# Refining a helical minibinder against a putative methyltransferase

A tryptophan on one of the target's helices is the landmark of this site, which also includes a loop bearing arginine, histidine, proline and phenylalanine. The target is a putative methyltransferase family protein from Rhodospirillales, and the binder is a 69-residue minibinder with two helices joined by a loop.

Target sequence: MCESSADYEGLDLEALGGLENYYGWILETFRPVLKGHGIEFGAGAGTFSEKLLPHLSGLDLVEPSSVHSAILARRFETDSRVTIIPAKLEAAVSTIPADSRDCVILVNVLEHIEDDHQALGDLYRILKPGGHLLLFVPAMQGLYSEFDRRVGHFRRYHKADLKAGIVGAGFHIATLDYTDLLGVLPWWLINVKMGKTEIDPRMASLYDRVGVPLTRLLEALLRHPPFGKNLICMARKP

Starting binder: MSKKEKLKKEAKKDTKNFMPVLEEALDGAQDEIDDDENSDEYIKIYKKMYKILEDLYEFLEKVLDKLSD

A model of the two together, with the target as the first chain:
Amino acid sequence: MCESSADYEGLDLEALGGLENYYGWILETFRPVLKGHGIEFGAGAGTFSEKLLPHLSGLDLVEPSSVHSAILARRFETDSRVTIIPAKLEAAVSTIPADSRDCVILVNVLEHIEDDHQALGDLYRILKPGGHLLLFVPAMQGLYSEFDRRVGHFRRYHKADLKAGIVGAGFHIATLDYTDLLGVLPWWLINVKMGKTEIDPRMASLYDRVGVPLTRLLEALLRHPPFGKNLICMARKP
Amino acid sequence: MSKKEKLKKEAKKDTKNFMPVLEEALDGAQDEIDDDENSDEYIKIYKKMYKILEDLYEFLEKVLDKLSD
Repeated sequence: MCESSADYEGLDLEALGGLENYYGWILETFRPVLKGHGIEFGAGAGTFSEKLLPHLSGLDLVEPSSVHSAILARRFETDSRVTIIPAKLEAAVSTIPADSRDCVILVNVLEHIEDDHQALGDLYRILKPGGHLLLFVPAMQGLYSEFDRRVGHFRRYHKADLKAGIVGAGFHIATLDYTDLLGVLPWWLINVKMGKTEIDPRMASLYDRVGVPLTRLLEALLRHPPFGKNLICMARKP
Repeated sequence: MSKKEKLKKEAKKDTKNFMPVLEEALDGAQDEIDDDENSDEYIKIYKKMYKILEDLYEFLEKVLDKLSD
């Protein structure tokens, strides 16, 4: 029931439902700085939002899709901490006061924005001093494929380029690492070599149950993975 | 074109498309080797990873040469 192969990143992930290790891993990384009033851009169907909410006193969920916004409204109907903003990032940030949020969360969002440098500047503005920008983005240009084009990715990030953009916006980086090291080869085989533009739920579930725990162990032994399918960042507004 | 030549063409394409991924991985390993904040123990690990990736890259270069004949 998806549109084109990657129209609704949240819908594909929601349909898969069982990526508990993947999202738990991202959450575990962000958890030390999750506090106060947060804002999640690209909330999708709210799968990650549910994991964020227990750590926050308030959470804005920004989502431009009317389908996903309706799902979010139902999912969080009884939780007064949640505010849903049915808009694109660019429009939503113009309505948010400077220095007003404790954390800003973007998981698989920044790559969809053509002027990501402007977006980083807008995100800097809305964060309080001492607040955190929390990013998770696709990495390694060699992994760019028809999948990325169909979902509307303008790019996959190189670590140095992402670092330069974040620092250039005024942030101090607390962590910036490649992640999902073992995901590189399966992604290349399925999405680059085979040209698949949809995620197979059974393969995604298998990777989540087996691949994610294994790559986490290997990455812990490496301290700083030298490459990976994604980049994860925690940056602070001084 | 024979079945064998179709397979060679496909293998050549796949090898060429994978080598940029190896280049990015080699760059990442080199960056960690060059980072003065890493301990000697971690630098040894990154150097081993670099060597493995470098050997694979060189192997694929040889594969490309043979597939070009």

Every structure and outcome here is a computed prediction, and none comes from an experiment.

At the start, the binder's first helix touches target Trp188 and Lys193, the stretch from Met140 to Leu143, and Lys159. Both binder helices meet the target loop running from Leu222 to Phe227. Throughout, residues numbered 140 and above are the target's. Each mutant is made from and compared with the reference, the best design so far, and its mutations carry forward only if it becomes the new reference.

Mutant 1. Ala25→Met + Tyr42→His changes both helices. Ala25, in the first, rests on target Phe227, while Tyr42, in the second, lies against Leu222 and Arg223. The ranking is about the same, so the starting design remains the reference. Met25 reaches Val184 as well as Phe227, and binder Met49 picks up Phe227, but His42 keeps only Arg223. The gains and the loss may cancel, or each may matter little.

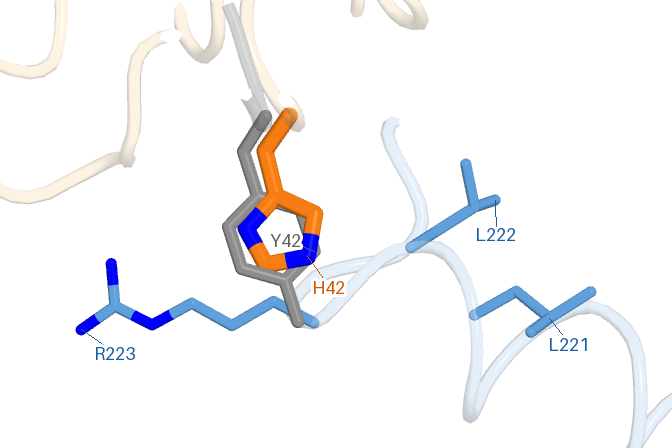
Tyr42→His, with the old side chain in gray, the new one in orange, and target Leu221, Leu222 and Arg223 in blue. These views use one predicted model apiece and draw its polar contacts as dashes; the text counts only contacts that most of the models share.

Mutant 2. Asp14→His + Tyr46→Leu replaces a first-helix aspartate that forms a salt bridge with target Lys193 and a second-helix tyrosine that hydrogen bonds to the backbone of Leu222 and His224. The calculation strongly disfavors the pair and finds no reliable placement for the binder. Histidine lacks the negative charge and leucine the hydroxyl, so either loss could be responsible.

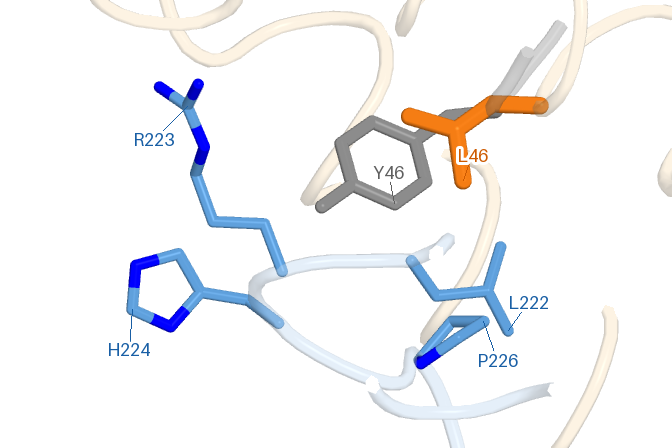
Tyr46→Leu beside target Leu222, Arg223, His224 and Pro226.

Mutant 3. Glu24→Leu + Glu32→Ala exchanges two first-helix acids. Glu24 lies against target Met140 and Gln141 and hydrogen bonds to the backbone of Gln141 and Gly142, while Glu32 pairs with Lys159 and touches His224 and Pro226. This mutant ranks far lower. Its position on the target is uncertain, but neither new side chain can form hydrogen bonds or salt bridges, which plausibly explains the drop.

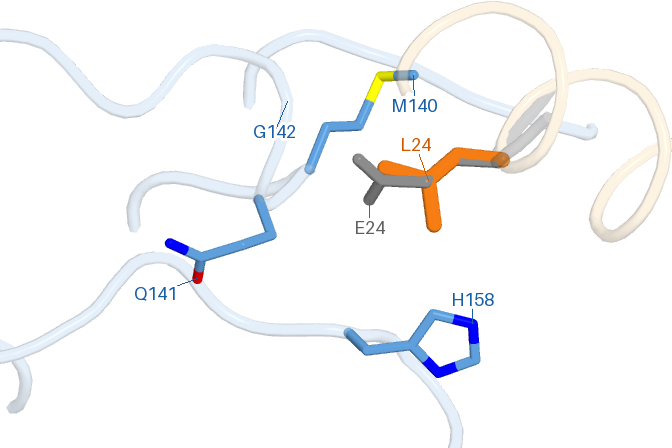
Glu24→Leu, overlaid on the earlier design's pose, with target Met140, Gln141, Gly142 and His158.

Mutant 4. Glu37→Gln + Asn38→Pro alters the binder's loop, where both residues graze target Arg223 and Asn38 also brushes His224. Predicted binding is essentially unchanged, and the reference stays. Gln37 still grazes Arg223, and Pro38 makes no lasting contact. In this design the two positions seem to have little to lose.

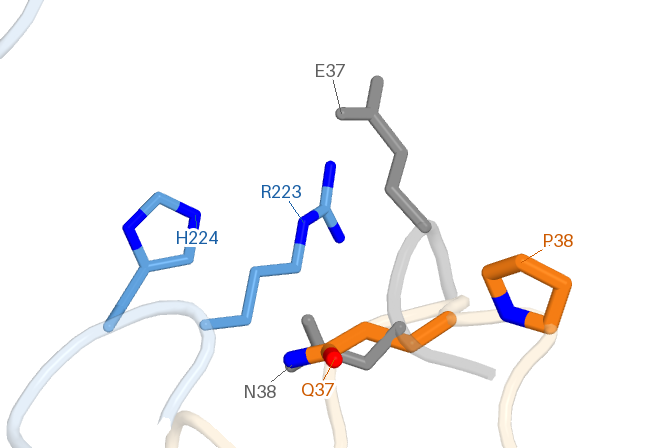
Glu37→Gln + Asn38→Pro near target Arg223 and His224.

Mutant 5. Met19→Gln + Ala29→Val falls in the first helix, where Met19 has no regular target partner and Ala29 only just reaches target Pro226. The calculation favors this mutant, and it becomes the reference. Val29 sits against Pro226 and Phe227, while Gln19 stays out of the interface. Valine's added nonpolar surface is the likelier cause, although the two mutations arrive together.

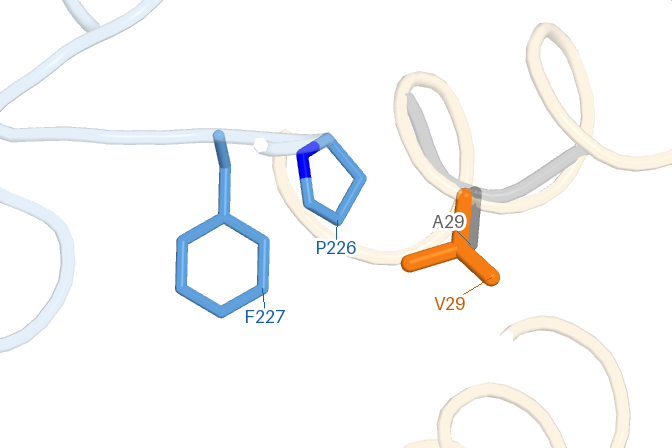
Ala29→Val beside target Pro226 and Phe227.

Mutant 6. Val29→Ala + Asn38→His changes the valine on target Pro226 and Phe227, along with a loop asparagine that now hydrogen bonds to Arg223. The result ranks lower. Ala29 merely skims Pro226, and His38 moves onto His224. Binder Glu37 loses its hold on Arg223 and Glu32 leaves His224, though Tyr46 and Met49 gain contacts with Leu222. This fits a useful role for Val29, but the rearranged loop contacts may share the blame.

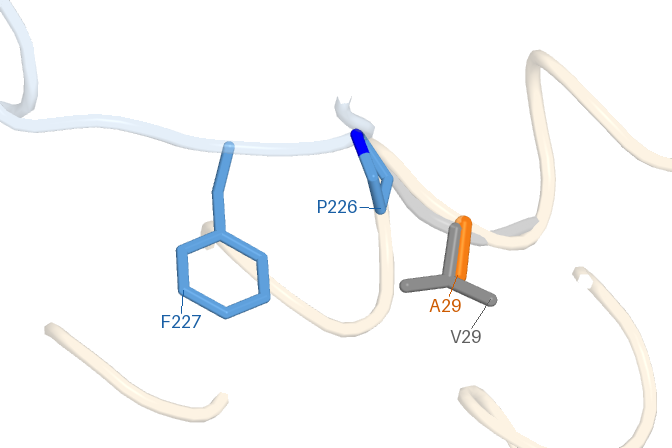
Val29→Ala beside target Pro226 and Phe227.

Mutant 7. Phe18→Tyr + Pro20→Glu + Glu24→Val runs along the first helix. Phe18 leans on target Leu185 and Trp188, Pro20 brushes Gly142, and Glu24 holds the backbone of Gln141 and Gly142. Binding is predicted to weaken greatly, and no dependable complex emerges. As in mutant 3, the loss of the Glu24 carboxylate is a reasonable suspect, though not the only one.

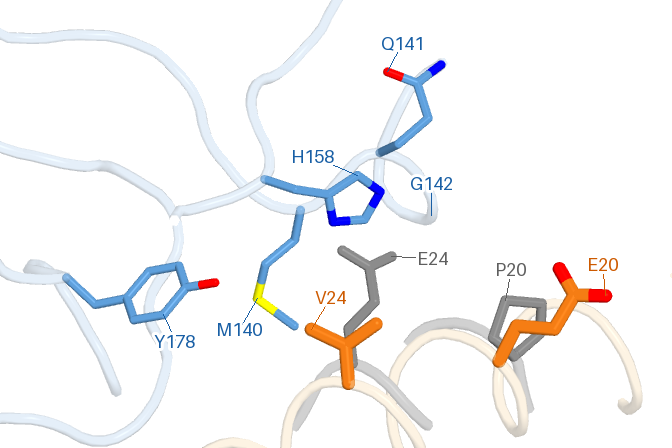
Glu24→Val + Pro20→Glu with target Met140, Gln141, Gly142, His158 and Tyr178.

Mutant 8. Asn17→Ser + Ala25→Met changes a first-helix asparagine linked to target Trp188 by a backbone hydrogen bond, and the alanine on Phe227. The mutant ranks higher, and both mutations join the reference. Ser17 hydrogen bonds to Trp188, and Met25 spans Val184 and Phe227. A flexible, nonpolar methionine should suit that patch, yet the same contacts bring no net gain in mutant 1. The benefit may therefore depend on Ser17 or on having Val29 nearby.

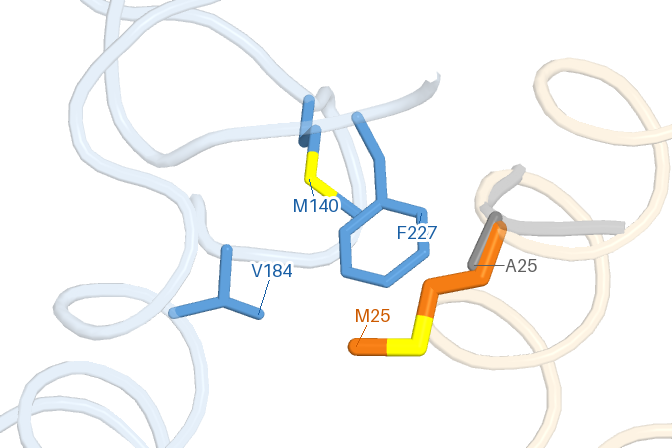
Ala25→Met among target Met140, Val184 and Phe227.

Mutant 9. Phe18→Leu + Pro20→Arg + Leu56→Ala replaces the ring on target Leu185 and Trp188, the proline grazing Gly142, and a second-helix leucine outside the interface. The combination is predicted to strengthen binding and becomes the reference. Leu18 touches only Trp188, and neither Arg20 nor Ala56 engages the target. Binder Val21 gains Trp188 as Asp14 loses it, and Tyr46 settles against Leu222. The smaller leucine may let the helix fit better around the tryptophan, while removing a proline may steady the helix itself.

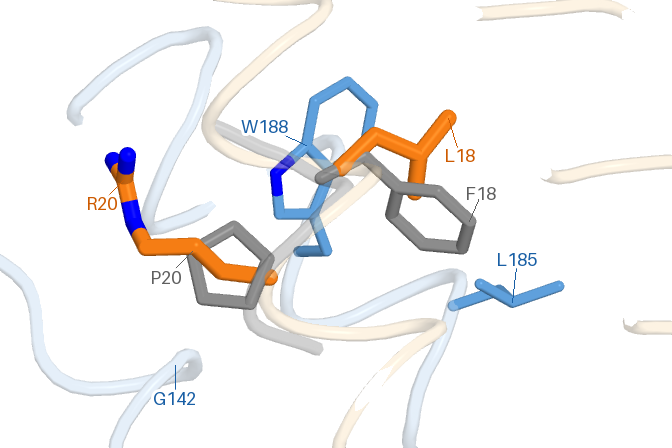
Phe18→Leu + Pro20→Arg with target Gly142, Leu185 and Trp188.

Mutant 10. Asp14→Glu + Leu18→Phe lengthens the acid paired with target Lys193 and puts a ring in place of the leucine on Trp188. It ranks far below the reference. Glu14 keeps the salt bridge, and Phe18 touches both Leu185 and Trp188, so the contacts do not explain the fall. Keeping the same partners is no guarantee of keeping the same rank.

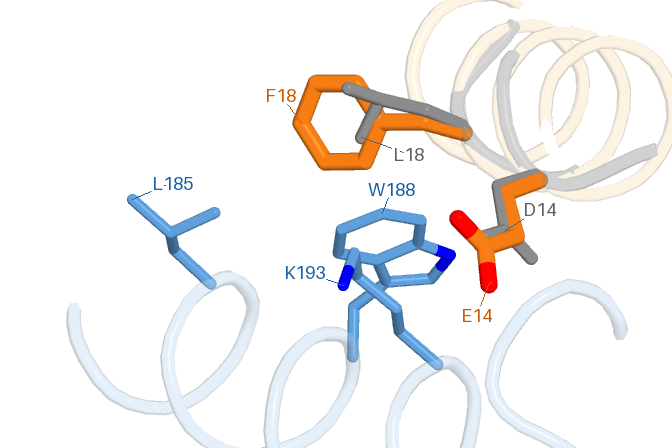
Asp14→Glu + Leu18→Phe with target Leu185, Trp188 and Lys193.

Mutant 11. Val29→Thr + Asp36→Pro changes the valine against target Pro226 and Phe227 and a loop residue with no consistent target contact. The calculation has no clear preference, so the reference stands. Thr29 touches the same partners only lightly, and Pro36 stays clear. Threonine shares valine's branched shape, which may be enough here even with looser contact.

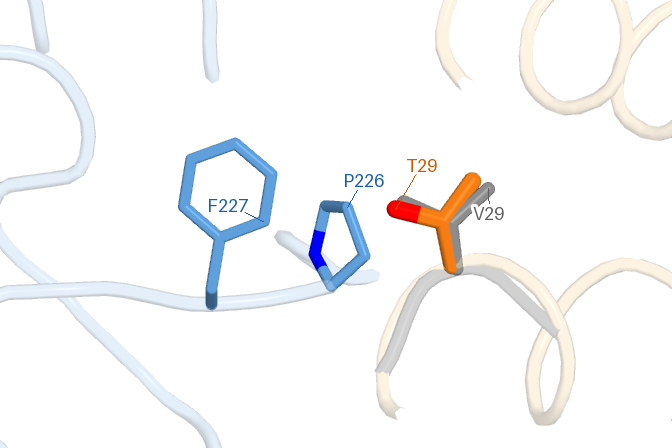
Val29→Thr beside target Pro226 and Phe227.

Mutant 12. Asp14→Ser + Tyr46→Gln revisits the partner of target Lys193 and the tyrosine, which now lies on Leu222 and Pro226 and hydrogen bonds to the backbone of Arg223 and His224. The pair is heavily disfavored by the calculation. Ser14 touches Lys193 without a salt bridge, and Gln46 makes only glancing contacts. Binder Met49 loses Pro226, although Tyr42 gains a bond to the His224 backbone. The missing charge, the missing tyrosine or both probably account for the drop.

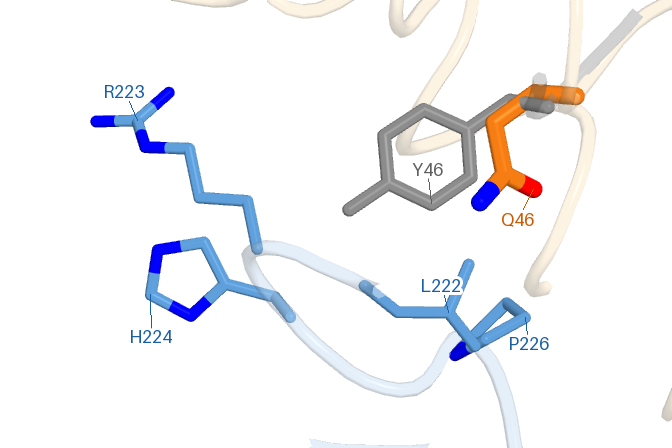
Tyr46→Gln beside target Leu222, Arg223, His224 and Pro226.

Mutant 13. Leu18→Tyr + Glu37→Asp swaps the leucine on target Trp188 and shortens the loop glutamate that forms a salt bridge with Arg223. Predicted binding weakens. Tyr18 covers Leu185 and Trp188, but binder Val21 loses the tryptophan, and Asp37 has a backbone hydrogen bond to Arg223 in place of the salt bridge. The ring may keep Val21 from its partner, and the shorter acid may be poorly placed to pair with the arginine.

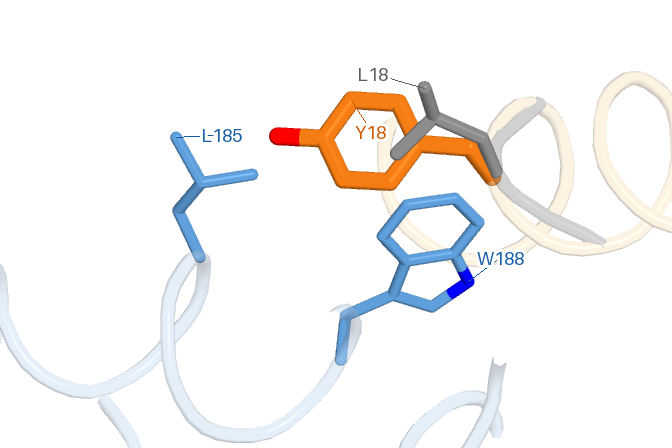
Leu18→Tyr beside target Leu185 and Trp188.

Mutant 14. Glu24→Asp + Asn38→Arg shortens the acid bonded to the backbone of target Gln141 and Gly142 and replaces the asparagine bonded to Arg223. The mutant ranks much lower. Asp24 keeps the backbone bonds but trades packing against Gln141 for His158. Arg38 rests on His224, close to the similarly charged Lys159. The salt bridge from binder Glu37 disappears, and Tyr46 and Met49 lose some packing. Charge repulsion and the acid's shorter reach are both plausible causes.

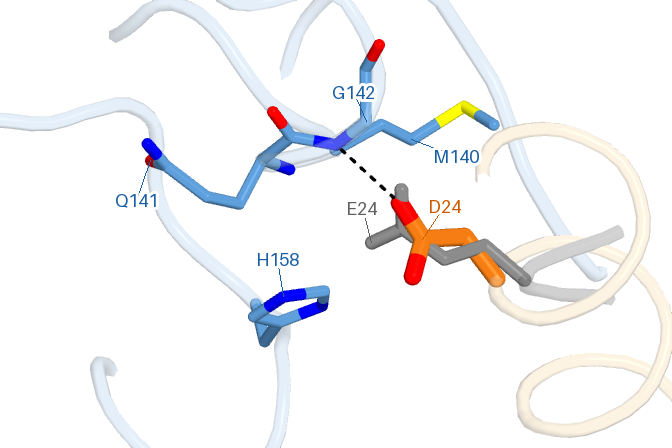
Glu24→Asp with target Met140, Gln141, Gly142 and His158.

Mutant 15. Val29→Thr + Ile52→Leu + Glu58→Asn changes the valine on target Pro226 and Phe227, plus two second-helix residues that make no sustained target contact. It ranks about level with the reference and is not kept. Thr29 again touches lightly, while Leu52 and Asn58 remain off the interface. The agreement with mutant 11 suggests that position 29 tolerates threonine.

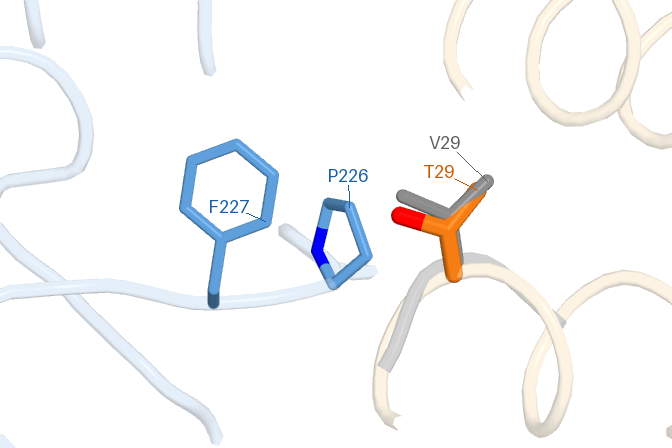
Val29→Thr with target Pro226 and Phe227.

Mutant 16. Glu41→Lys + Tyr42→His + Ile52→Leu lies wholly in the second helix. Of the three old residues, only Tyr42 engages the target, at Leu222 and Arg223. Predicted binding hardly moves, leaving the reference in place. His42 keeps both partners, and Lys41 and Leu52 find none. A smaller ring appears adequate at position 42, and the charge reversal is probably tolerated because it lies outside the interface.

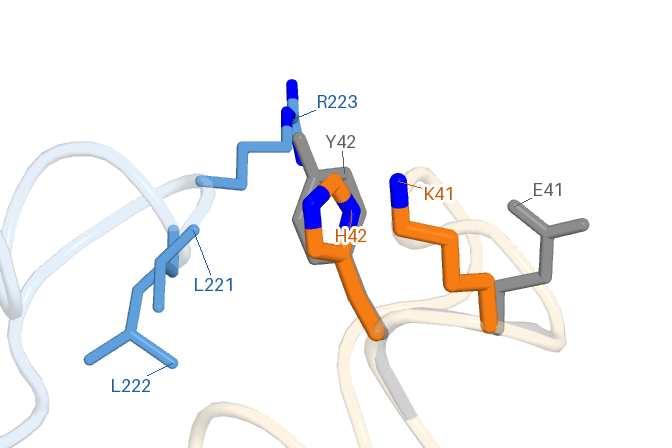
Tyr42→His + Glu41→Lys with target Leu221, Leu222 and Arg223.

Mutant 17. Leu18→Phe + Tyr42→His + Tyr46→His changes the leucine on target Trp188 and both tyrosines along the target loop, where Tyr46 bonds to the backbone. The calculation disfavors it by a wide margin. Phe18 touches Leu185 and Trp188, His42 only grazes the loop, and His46 retains just Pro226. Binder Glu37 and Asn38 lose their bonds to Arg223, and Met49 leaves Phe227. Since His42 is tolerated in mutants 1 and 16, suspicion falls on Phe18 and on His46, which may be too short to reach the backbone.

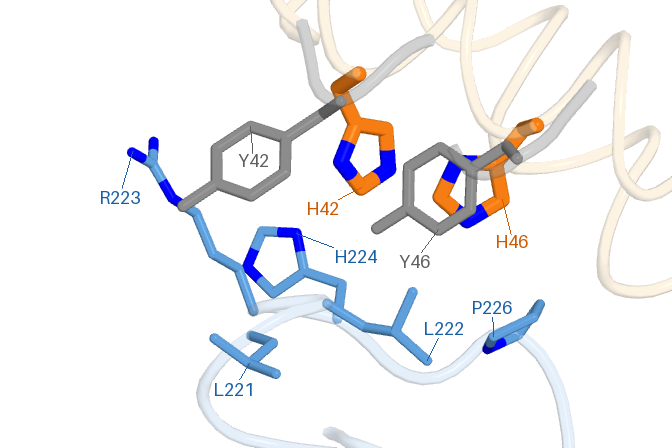
Tyr46→His + Tyr42→His with target Leu221, Leu222, Arg223, His224 and Pro226.

Mutant 18. Met25→Tyr + Val29→Ile + Tyr46→Trp enlarges three side chains. Met25 touches target Val184 and Phe227, Val29 touches Pro226 and Phe227, and Tyr46 lies on Leu222 and Pro226 while bonding to the loop backbone. A large loss of binding is predicted, and the complex is too uncertain to show new contacts. Crowding around Pro226 and Phe227 is one possible cause, and loss of the Tyr46 hydroxyl is another.

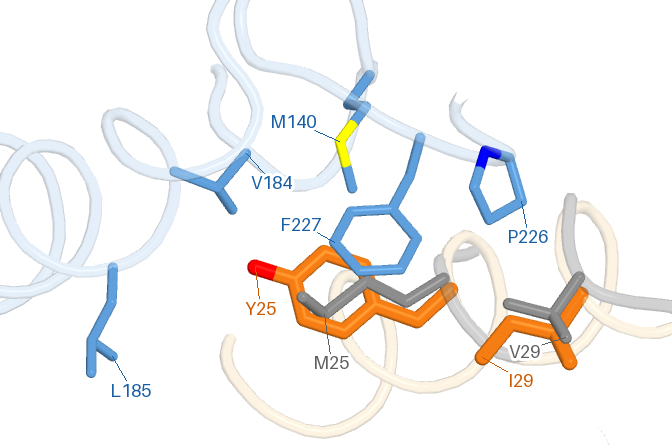
Met25→Tyr + Val29→Ile among target Met140, Val184, Leu185, Pro226 and Phe227.

The best design overall is mutant 9, which ranks far above the start. It carries Asn17→Ser + Phe18→Leu + Met19→Gln + Pro20→Arg + Ala25→Met + Ala29→Val + Leu56→Ala.

Final binder: MSKKEKLKKEAKKDTKSLQRVLEEMLDGVQDEIDDDENSDEYIKIYKKMYKILEDAYEFLEKVLDKLSD

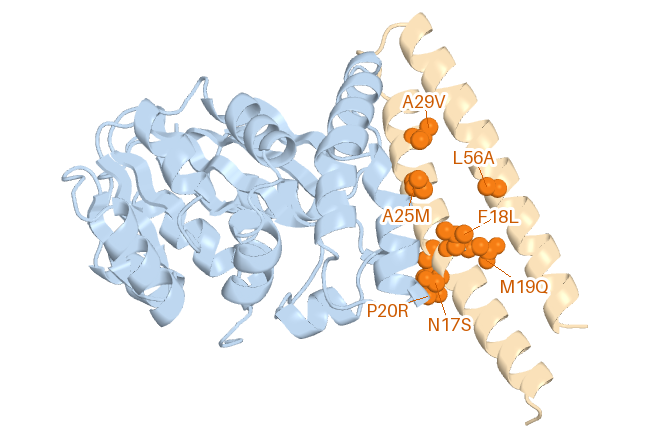
The whole final complex, with the target in pale blue, the binder in pale orange and the side chains that differ from the start as orange spheres.

Against this target, the predictions favor a first helix lined with moderately sized, mostly nonpolar side chains. Binder Leu18 and Val21 lie against target Trp188, with Ser17 supplying a hydrogen bond. Met25 spans Val184 and Phe227, and a small branched residue at position 29, valine or threonine, faces Pro226 and Phe227. From the second helix, Met49 covers that same pair, and position 42 accepts tyrosine or histidine beside Arg223.

The predictions also favor keeping the polar anchors around this packing. These are binder Asp14 opposite target Lys193, Glu24 at the backbone of Gln141 and Gly142, and Tyr46, which offers the target loop both a ring and a hydroxyl. In the binder's loop, Asp35, Glu37 and Asn38 give target Arg223 acidic and hydrogen-bonding partners, although positions 37 and 38 tolerate change in the starting design.

The calculation disfavors every mutant that replaces Asp14, Glu24 or Tyr46, even conservatively. It also disfavors those that return an aromatic ring to position 18, bring a positive charge near target Lys159, or enlarge positions 25, 29 and 46 together. Because each mutant combines several mutations, these preferences are inferred from patterns across the mutants and are firmest where the pattern repeats.